A binder for this site had to satisfy opposite charges on one small surface. The target, a DUF4219 domain-containing protein from the spider Araneus ventricosus (possibly just one domain of it), presented helices rich in arginine and lysine beside an acidic loop, with tyrosines and leucines offering nonpolar patches.

Target sequence: MDKLEYQAIEKLDASNYNSWCDDVRVILLEKDCWDIVQGTETSPAEGATAKEVRDYRLRKSRAYSIIYLNTEKTHQPLISDTEDARQAWEKLEQHFRPESRA

The starting binder was an antibody Fv: VH: QVQLQQSGSEMARPGASVKLPCKASGDDFEFFSWHWVKQRHGHGPEWIGNILLLVDKINYAEKFKNKVTLTVDRSSRTVYMHLSRLTSEDSAVYYCTRRDFGDGMDYWGQGTSLTVSS VL: DILMTQTPLSLPVSLGDQASISCRSSQNLSFLGLDNYLEWYLQRPGQSPKLLIYKASNRASGVPDRFSGSGSGTDFTLKISRVEAEDLGIYYCFQYFKMTGTFGGGTKLEIK

Modelled complex:
Amino acid sequence: MDKLEYQAIEKLDASNYNSWCDDVRVILLEKDCWDIVQGTETSPAEGATAKEVRDYRLRKSRAYSIIYLNTEKTHQPLISDTEDARQAWEKLEQHFRPESRA
Amino acid sequence: QVQLQQSGSEMARPGASVKLPCKASGDDFEFFSWHWVKQRHGHGPEWIGNILLLVDKINYAEKFKNKVTLTVDRSSRTVYMHLSRLTSEDSAVYYCTRRDFGDGMDYWGQGTSLTVSS
Amino acid sequence: DILMTQTPLSLPVSLGDQASISCRSSQNLSFLGLDNYLEWYLQRPGQSPKLLIYKASNRASGVPDRFSGSGSGTDFTLKISRVEAEDLGIYYCFQYFKMTGTFGGGTKLEIK
């Protein structure tokens, strides 16, 4: 498995939150990870095969890793207290969207 | 099936260094974090540190950051724990274990018994 | 550093008894009140630890439903509804917060 690289996307900093969200959402959709980030997919479906369970586990770790790797190193501490992609996404929103009523 | 292969026993002299391997047999090596745990005879386990492969991050418990270095050989799917300046306090069983994100450390090696004696 | 305190240190039981083990953390382990990054492990004599419970209350694959975890924030409990011989050993709580972990001191579940 290769390290995730998204060199065409500016890493998250204080000045680019809105465009970063749009770009990272596209990546997460392409990797079938957006529903995990949104919290609408929280477990494998009932009756899932072993392959489907494994696939979910890999996408779960990928979802978090995409968010982490696309965050500037100085801001990565904001999400290092969780392994959950949904929680990581919400923490960044709370920090970088001060007018939001999260 | 995931299996974590560790050496059974290691012997070392005080002041020396040792390199403990943990070889994983699965296909998903890079999607997990890989952890090390120390357990002295008659004591509870102590978490040492980990490597998160997808994000290239290595973390150490404060107690171990000047004793332990973790490295990885991705091609052989092997994580290594390097212990330096060994003392008798380093005599213990050392486990490697795999952590699924959010779901805990679900597979454990059988441990390497390290004996440090003169 | 997060301190994890377990009680009791030793819990003598008869087979078939209910058992209850407590773990207290020095810091709140929840996010937005939803998840608690608290795990329970069983170590049988001569064996590696085995994962029983993750995120405070979810049973790991293959763990019998007589094991249940509960609690939130700083106070957590593991219950065994009917102790069987295979349940004997030392139970450890474990927290994983900020990509680092800490084990509790352990509770030995043993026959009276």
């Amino acid at each position: 498995m290769d390290k995730l690289e998204y060199q065409a996307i500016e890493k998250l900093d204080a000045s680019n939150y809105n465009s970063w969200c749009d770009d990272v959402r596209v990546i997460l959709l392409e990797k079938d990870c957006w529903d995990i980030v949104q919290g609408t997919e929280t477990s494998p479906a009932e009756g899932a095969t072993a392959k489907e369970v494994r696939d979910y586990r890999l996408r779960k770790s990928r979802a978090y890793s995409i968010i982490y790797l696309n965050t500037e190193k100085t801001h990565q501490p904001l999400i290092s207290d969780t392994e959950d992609a949904r929680q990581a996404w919400e923490k960044l929103e709370q920090h970088f969207r001060p007018e939001s009523r999260a | 099936q995931v299996q974590l292969q560790q050496s059974g026993s290691e012997m070392a002299r005080p002041g020396a260094s040792v390199k403990l391997p943990c070889k994983a047999s699965g296909d998903d090596f890079e999607f997990f974090s890989w952890h090390w745990v120390k357990q002295r005879h008659g004591h509870g386990p102590e978490w040492i540190g980990n490597i998160l492969l997808l994000v290239d991050k290595i973390n150490y418990a404060e107690k171990f950051k000047n004793k332990v270095t973790l490295t990885v050989d991705r091609s052989s799917r092997t994580v290594y724990m390097h212990l330096s300046r060994l003392t008798s306090e380093d005599s213990a069983v050392y486990y490697c274990t795999r952590r699924d994100f959010g779901d805990g450390m679900d597979y454990w090696g059988q441990g390497t018994s390290l004996t440090v004696s003169s | 550093d997060i301190l994890m305190t377990q009680t009791p240190l030793s819990l003598p039981v008869s087979l078939g008894d209910q058992a209850s083990i407590s773990c207290r953390s020095s810091q709140n382990l929840s996010f937005l009140g939803l998840d608690n990054y608290l795990e329970w492990y069983l170590q049988r004599p001569g064996q590696s630890p085995k994962l029983l419970i993750y995120k405070a209350s979810n049973r790991a694959s293959g763990v019998p439903d007589r094991f249940s975890g509960s609690g939130s924030g700083t106070d957590f409990t593991l219950k065994i509804s009917r102790v069987e011989a295979e349940d004997l050993g030392i139970y450890y709580c474990f927290q994983y917060f900020k990509m680092t972990g800490t084990f509790g001191g352990g509770t030995k579940l043993e026959i009276k």

Residues are numbered sequentially along each chain, not by an antibody scheme. All structures and binding changes here came from computation, and none was observed experimentally.

The starting design served as the first lead. Its heavy chain faced the target's R54, R57 and K60 and the helical surface out to L69, while its light chain covered much of the target's S80–D84 loop and the following helix. Both chains reached target E83.

## Candidate 1

Introducing heavy-chain L54M left predicted affinity essentially unchanged. This CDR-H2 leucine had rested against target S61 and S65, whereas methionine kept only S65. A flexible side chain of similar size apparently served about as well, and the swap was not kept.

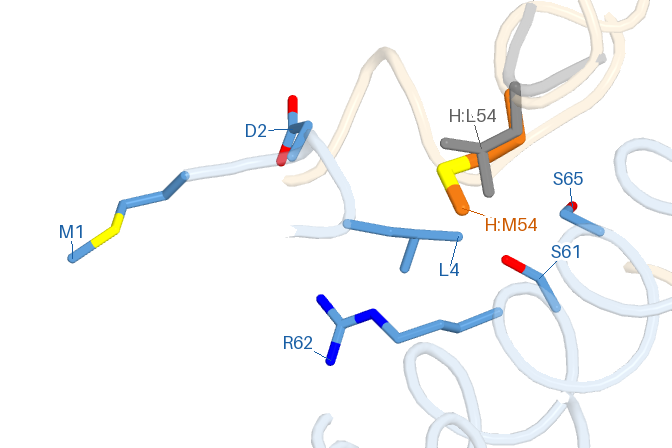
Heavy-chain L54M near target S61, R62 and S65, with the old side chain gray, the new one orange and target residues blue. The close-ups each come from a single predicted structure, whose polar contacts are dashed; the text goes by what most predictions agree on, which may be fewer bonds.

## Candidate 2

The predicted outcome of heavy-chain D28K with G102P was a large loss of binding. In CDR-H1, D28 had formed a salt bridge with target R54 and touched L58. In CDR-H3, G102 had made a backbone hydrogen bond to target E83.

The candidate could not be placed reliably. Lysine might repel the arginine, and proline restricts the backbone and lacks an amide hydrogen, so either could have been responsible. Both were dropped.

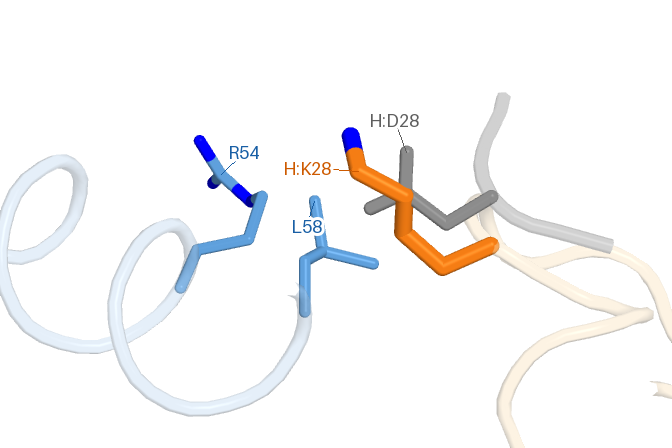
Heavy-chain D28K with target R54 and L58.

## Candidate 3

According to the prediction, light-chain Y37K made the binder worse at holding the target. This CDR-L1 tyrosine had hydrogen-bonded to target T82 and Q87 and lain against Q87. The new binding geometry was uncertain, but a flexible cation probably substituted poorly for a rigid ring tipped with a hydroxyl. Tyrosine stayed.

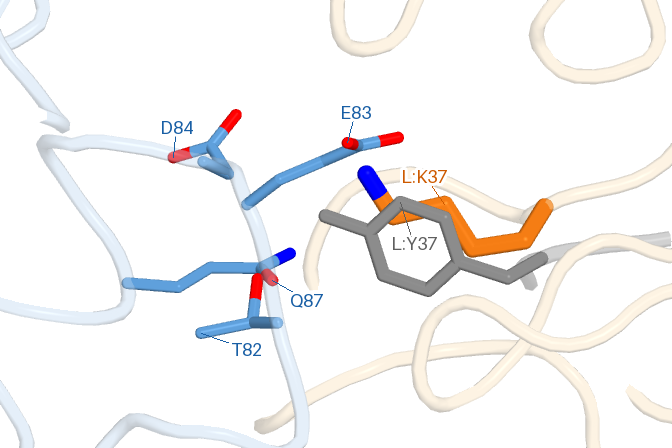
Light-chain Y37K with target T82, E83, D84 and Q87.

## Candidate 4

Introducing heavy-chain F31K and L54K sharply decreased predicted affinity. F31, in CDR-H1, had leaned on target L58 and made a backbone hydrogen bond to S61, while L54 had covered target S61 and S65. No dependable pose emerged. Replacing two nonpolar groups with cations beside a basic helix plausibly hurt, though their effects could not be separated. Neither was retained.

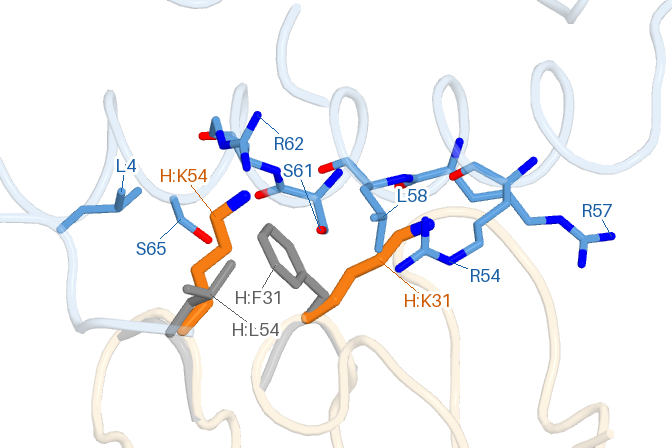
Heavy-chain F31K and L54K, laid onto the earlier design's pose, near target L58, S61, R62 and S65.

## Candidate 5

The computed outcome of light-chain Y37R with K98L was a large loss of binding. The pair removed the tyrosine that bonded to target T82 and Q87, and a CDR-L3 lysine that touched target D81. The resulting pose was unreliable. The loss echoed candidate 3, suggesting that cations suited light-chain position 37 poorly, although K98L may have contributed. The current lead stood.

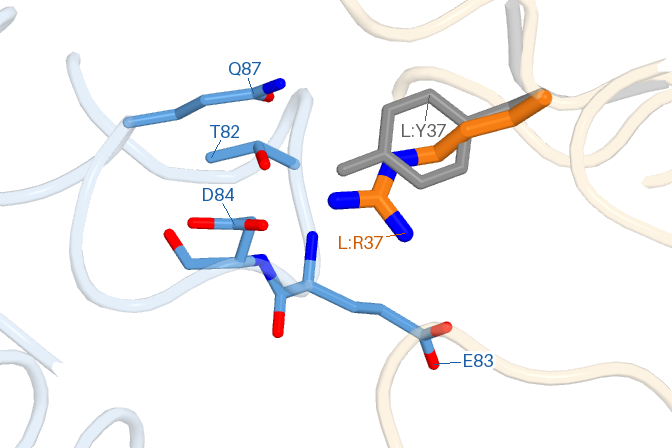
Light-chain Y37R, laid onto the earlier design's pose, with target T82, E83, D84 and Q87.

## Candidate 6

In the model, heavy-chain D103L made the binder worse at holding the target. This CDR-H3 aspartate had formed a salt bridge with target K60. The candidate's placement was uncertain, but leucine cannot pair with a charge, so losing that bridge was the likely cost. Aspartate was kept.

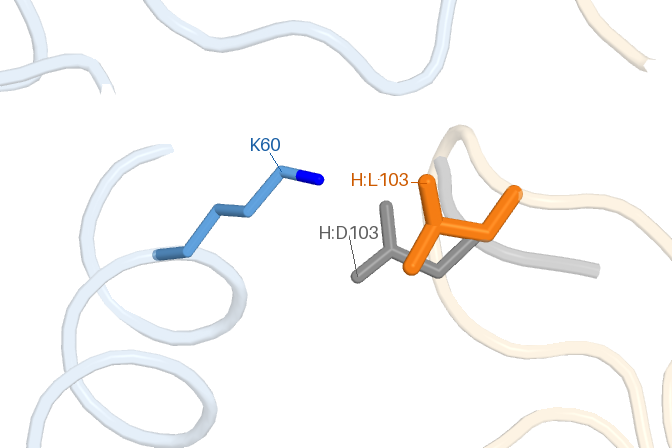
Heavy-chain D103L with target K60.

## Candidate 7

Introducing heavy-chain E30R decreased predicted affinity. This CDR-H1 glutamate had no persistent target contact, and the candidate gave no trustworthy pose, so contacts did not explain the result. Added positive charge near a basic surface was one possible cause. The swap was discarded.

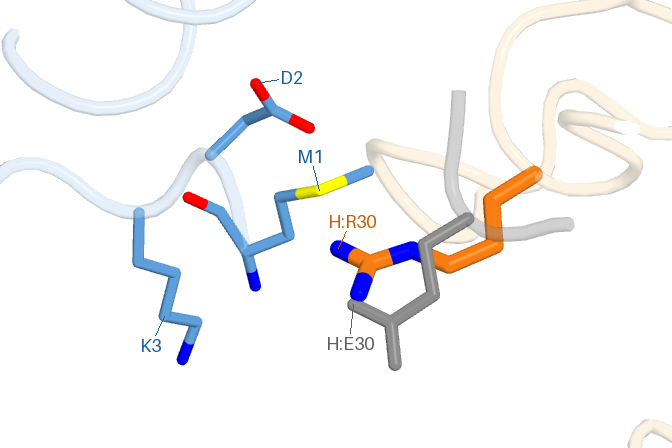
Heavy-chain E30R with target M1, D2 and K3.

## Candidate 8

The predicted outcome of light-chain K98E was a gain in binding. Glutamate touched target D81, as lysine had, and added a backbone-to-backbone hydrogen bond with it, despite bringing two negative charges together.

Nearby, light-chain M99 gained contact with target D81, and heavy-chain K57 reached target Y68. Light-chain Y37 lost its bond to target T82, while F97 and M99 left target D81 and Y64, respectively. The gain may therefore have come from a resettling of the loop, since charge alone argued against it. This became the current lead.

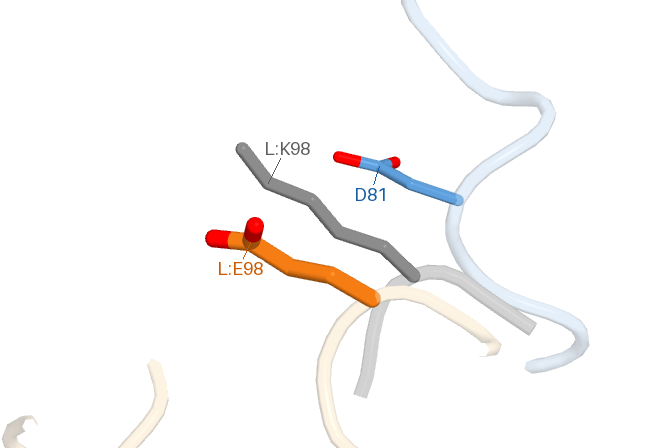
Light-chain K98E beside target D81, with the old binder laid onto the new pose.

## Candidate 9

According to the prediction, heavy-chain K57L with N59T made the binder no better or worse at holding the target. In CDR-H2, K57 had touched target Y68 and S80, but leucine reached only S80. Position 59 grazed target S80 before and after.

Heavy-chain L52 gained target Y64 and light-chain L34 gained target R86, while light-chain E98 lost its backbone bond to target D81. These changes may have cancelled out, and neither swap was adopted.

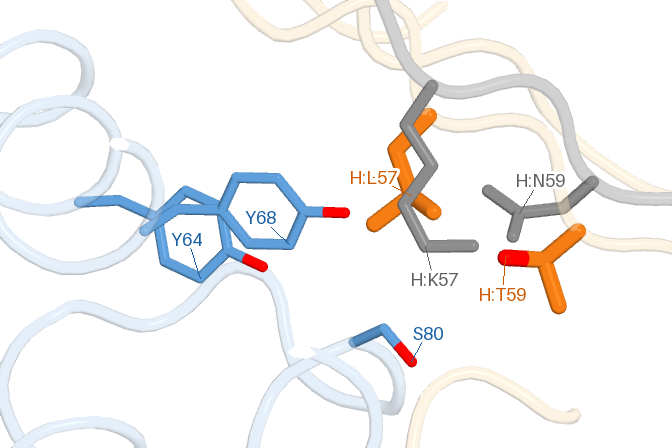
Heavy-chain K57L and N59T with target Y64, Y68 and S80.

## Candidate 10

Introducing light-chain Y96F increased predicted affinity. This CDR-L3 ring lay against target E83 with or without its hydroxyl. Heavy-chain R99 gained packing against target E83 and light-chain L34 against target R86, although light-chain E98 lost its backbone bond to target D81.

Burying a hydroxyl without a good partner is costly, so removing it may have allowed a closer fit. The candidate became the current lead, carrying light-chain K98E and Y96F.

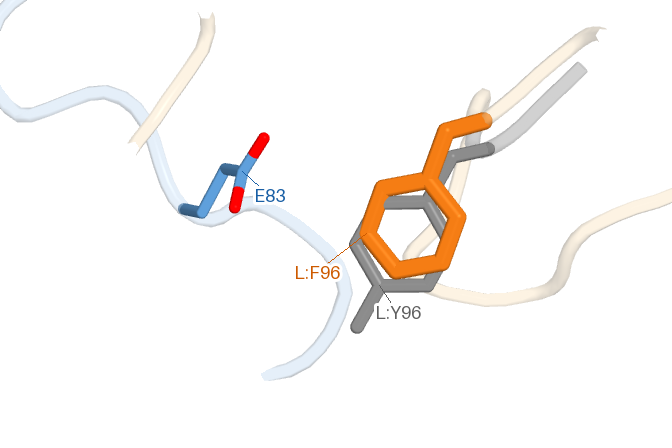
Light-chain Y96F with target E83.

## Candidate 11

The modelled outcome of heavy-chain R98K with F101R, both in CDR-H3, was a large loss of binding. Lysine ended R98's close approach to the like-charged target R57 but made no lasting contact. Arginine preserved F101's backbone bond to target K60 and its packing on S61, Y64 and E83, but no longer packed against K60.

Heavy-chain D28 also lost packing on target R54, and light-chain Y37 its bond to target Q87, though new contacts appeared elsewhere. These shifts did not clearly explain so large a drop or single out either swap. Both were dropped.

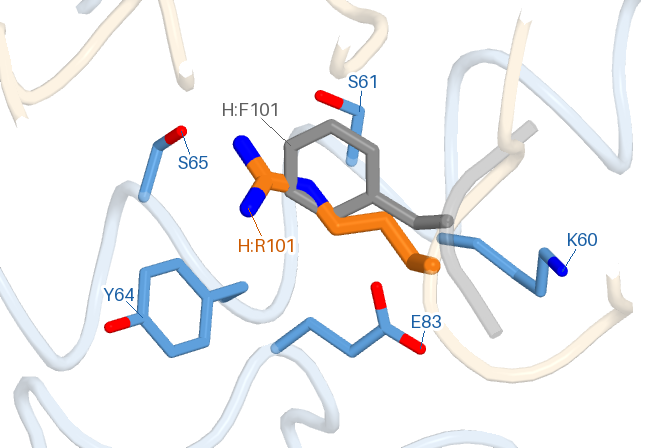
Heavy-chain F101R with target K60, S61, Y64, S65 and E83.

## Candidate 12

By the prediction, the reversal light-chain E98K made the binder no better or worse at holding the target. Lysine touched target D81 and removed the like-charge pairing. With light-chain F96 present and the backbone bond already gone, glutamate seemed to offer no remaining advantage. The current lead nevertheless stayed as it was.

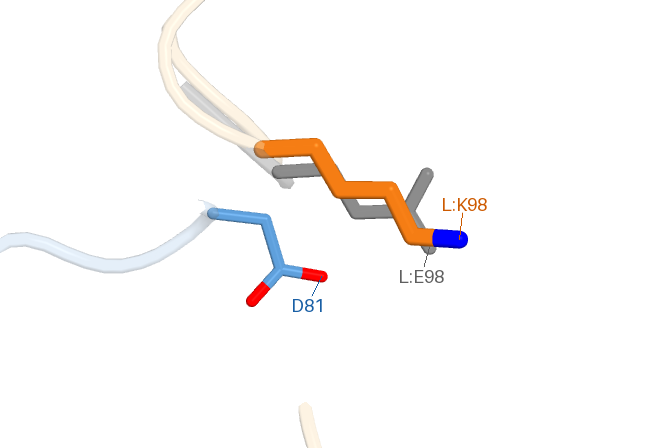
Light-chain E98K with target D81.

## Candidate 13

Introducing heavy-chain V55I and light-chain F31Y left predicted affinity about the same. In CDR-H2, isoleucine covered target S65, Y68 and L69, just as valine had. In CDR-L1, tyrosine kept the phenylalanine's contacts with target Q87 and K91 but lost E90. Heavy-chain K57 also left target S80. The slightly larger side chains seemed tolerated but found no new partners, and neither was kept.

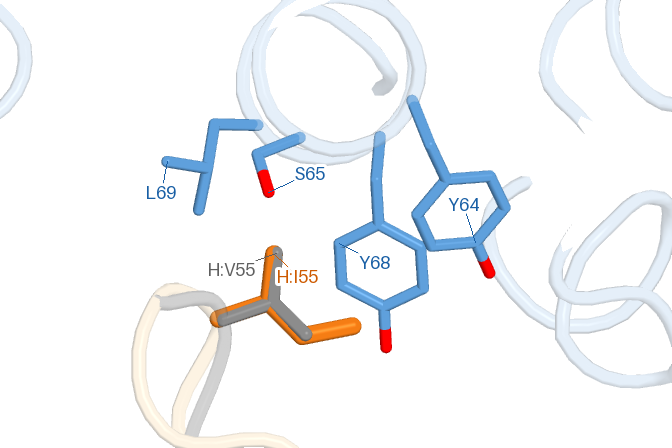
Heavy-chain V55I with target Y64, S65, Y68 and L69.

## Candidate 14

The predicted outcome of heavy-chain S33D with F101K was no real change in binding. S33, in CDR-H1, had only brushed target E83, and aspartate put a like charge beside it. Lysine kept F101's backbone bond to target K60 and its packing on K60, S61 and Y64, but lost E83.

Light-chain Y37 lost its bond to target Q87, while gains included a salt bridge from light-chain D35 to target R86. Compensation was plausible, and the ring at heavy-chain position 101 appeared dispensable in this pairing. The current lead was unchanged.

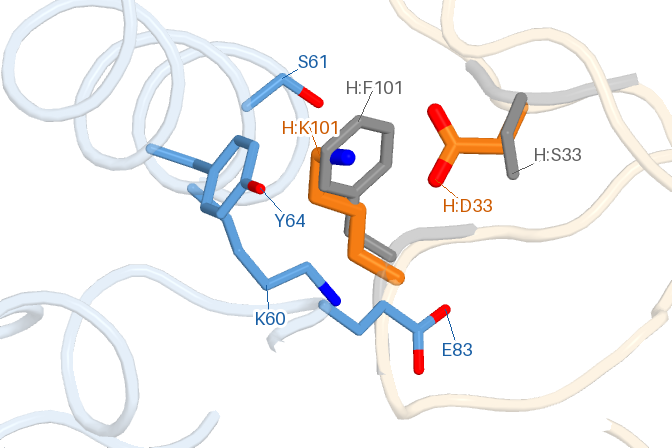
Heavy-chain F101K and S33D with target K60, S61, Y64 and E83.

## Candidate 15

According to the prediction, heavy-chain K57M with light-chain E98K made the binder better at holding the target. Methionine kept the old lysine's contacts with target Y68 and S80 and added Y64. Light-chain K98 only skimmed target D81, and heavy-chain D28 lost packing on target R54.

Because E98K alone had been neutral on the same lead, methionine probably supplied the gain. Its long, uncharged side chain could span both tyrosines, which the branched leucine of candidate 9 had not done. Both swaps entered the current lead.

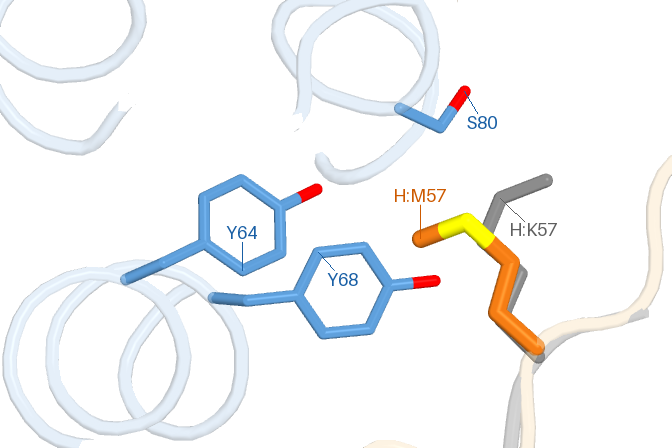
Heavy-chain K57M with target Y64, Y68 and S80.

## Candidate 16

Introducing light-chain K98N left predicted affinity practically unchanged. Asparagine, like lysine, made only glancing contact with target D81, again suggesting that this side chain now mattered little. Lysine stayed.

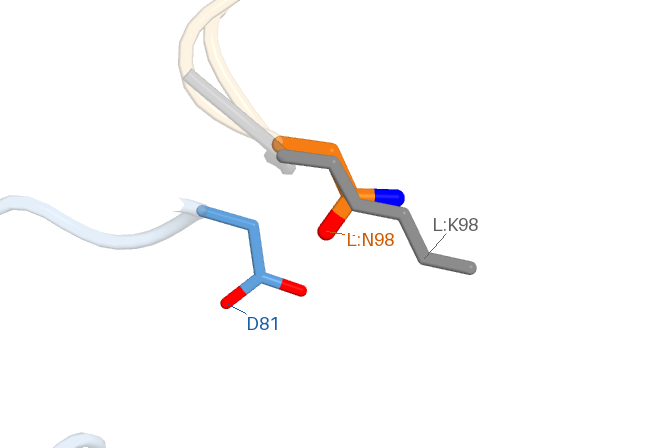
Light-chain K98N with target D81.

## Candidate 17

The computed outcome of heavy-chain D28V with L52W was a loss of binding. Valine still touched target L58 but gave up the salt bridge to R54, which instead paired with heavy-chain D27. In CDR-H2, L52 had scarcely reached target Y64, whereas tryptophan packed against Y64 and E83.

However, heavy-chain V55 lost target L69, M57 lost target Y64, and F101 lost its backbone bond to target K60. The bulky ring may have displaced its neighbors, though valine could share the blame. Neither swap was retained.

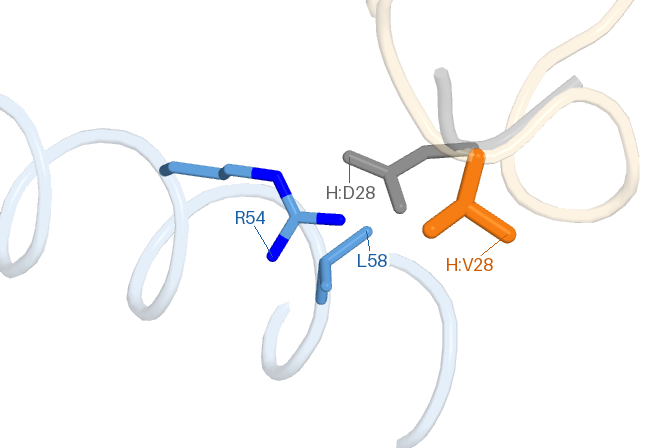
Heavy-chain D28V with target R54 and L58.

## Candidate 18

In the model, heavy-chain S33E made the binder far worse at holding the target. Glutamate replaced a faint contact with target E83 with a close like-charge pairing. Repulsion was a likely contributor, yet aspartate had been tolerated here in candidate 14. Its shorter reach, or the accompanying heavy-chain F101K, may have softened the conflict. Serine stayed.

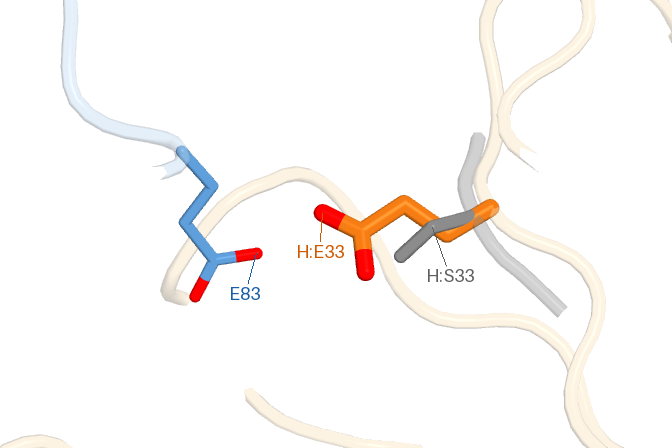
Heavy-chain S33E with target E83.

## What the target favored

The best design overall was candidate 15, predicted to bind far better than the start and with a confidently modelled interface. It differed only by heavy-chain K57M and light-chain Y96F, since light-chain position 98 had returned to lysine.

Final sequence: VH: QVQLQQSGSEMARPGASVKLPCKASGDDFEFFSWHWVKQRHGHGPEWIGNILLLVDMINYAEKFKNKVTLTVDRSSRTVYMHLSRLTSEDSAVYYCTRRDFGDGMDYWGQGTSLTVSS VL: DILMTQTPLSLPVSLGDQASISCRSSQNLSFLGLDNYLEWYLQRPGQSPKLLIYKASNRASGVPDRFSGSGSGTDFTLKISRVEAEDLGIYYCFQFFKMTGTFGGGTKLEIK

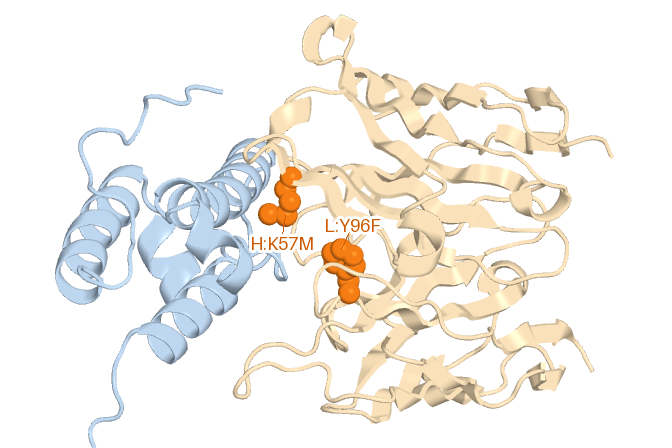
The final complex, with the target pale blue, the binder pale orange and side chains that differ from the start as orange spheres.

The predictions favored acids opposite the target's basic helix: heavy-chain D28 for target R54, D100 for target R57 and K60, and D103 for target K60. Beside these, they favored nonpolar side chains, with heavy-chain F31 on target L58, L54 and V55 around target S65, and methionine at heavy-chain position 57 across target Y64 and Y68.

Around target E83, the preferred arrangement combined a salt bridge from heavy-chain R99, a backbone bond from heavy-chain G102, packing from heavy-chain F101 and a hydroxyl-free ring at light-chain position 96. Light-chain Y37 finished hydrogen-bonded to target D84 and Q87, and light-chain M99 held target D81 through its backbone. Light-chain position 98 ultimately accepted lysine, glutamate or asparagine.

The predictions argued against glutamate at heavy-chain position 33, arginine at heavy-chain position 30, losing the acid at heavy-chain position 103, and cations at light-chain position 37. More tentatively, because the swaps came in pairs, they discouraged lysine at heavy-chain positions 28, 31 and 54, tryptophan at 52, proline at 102, and combining heavy-chain R98K with F101R.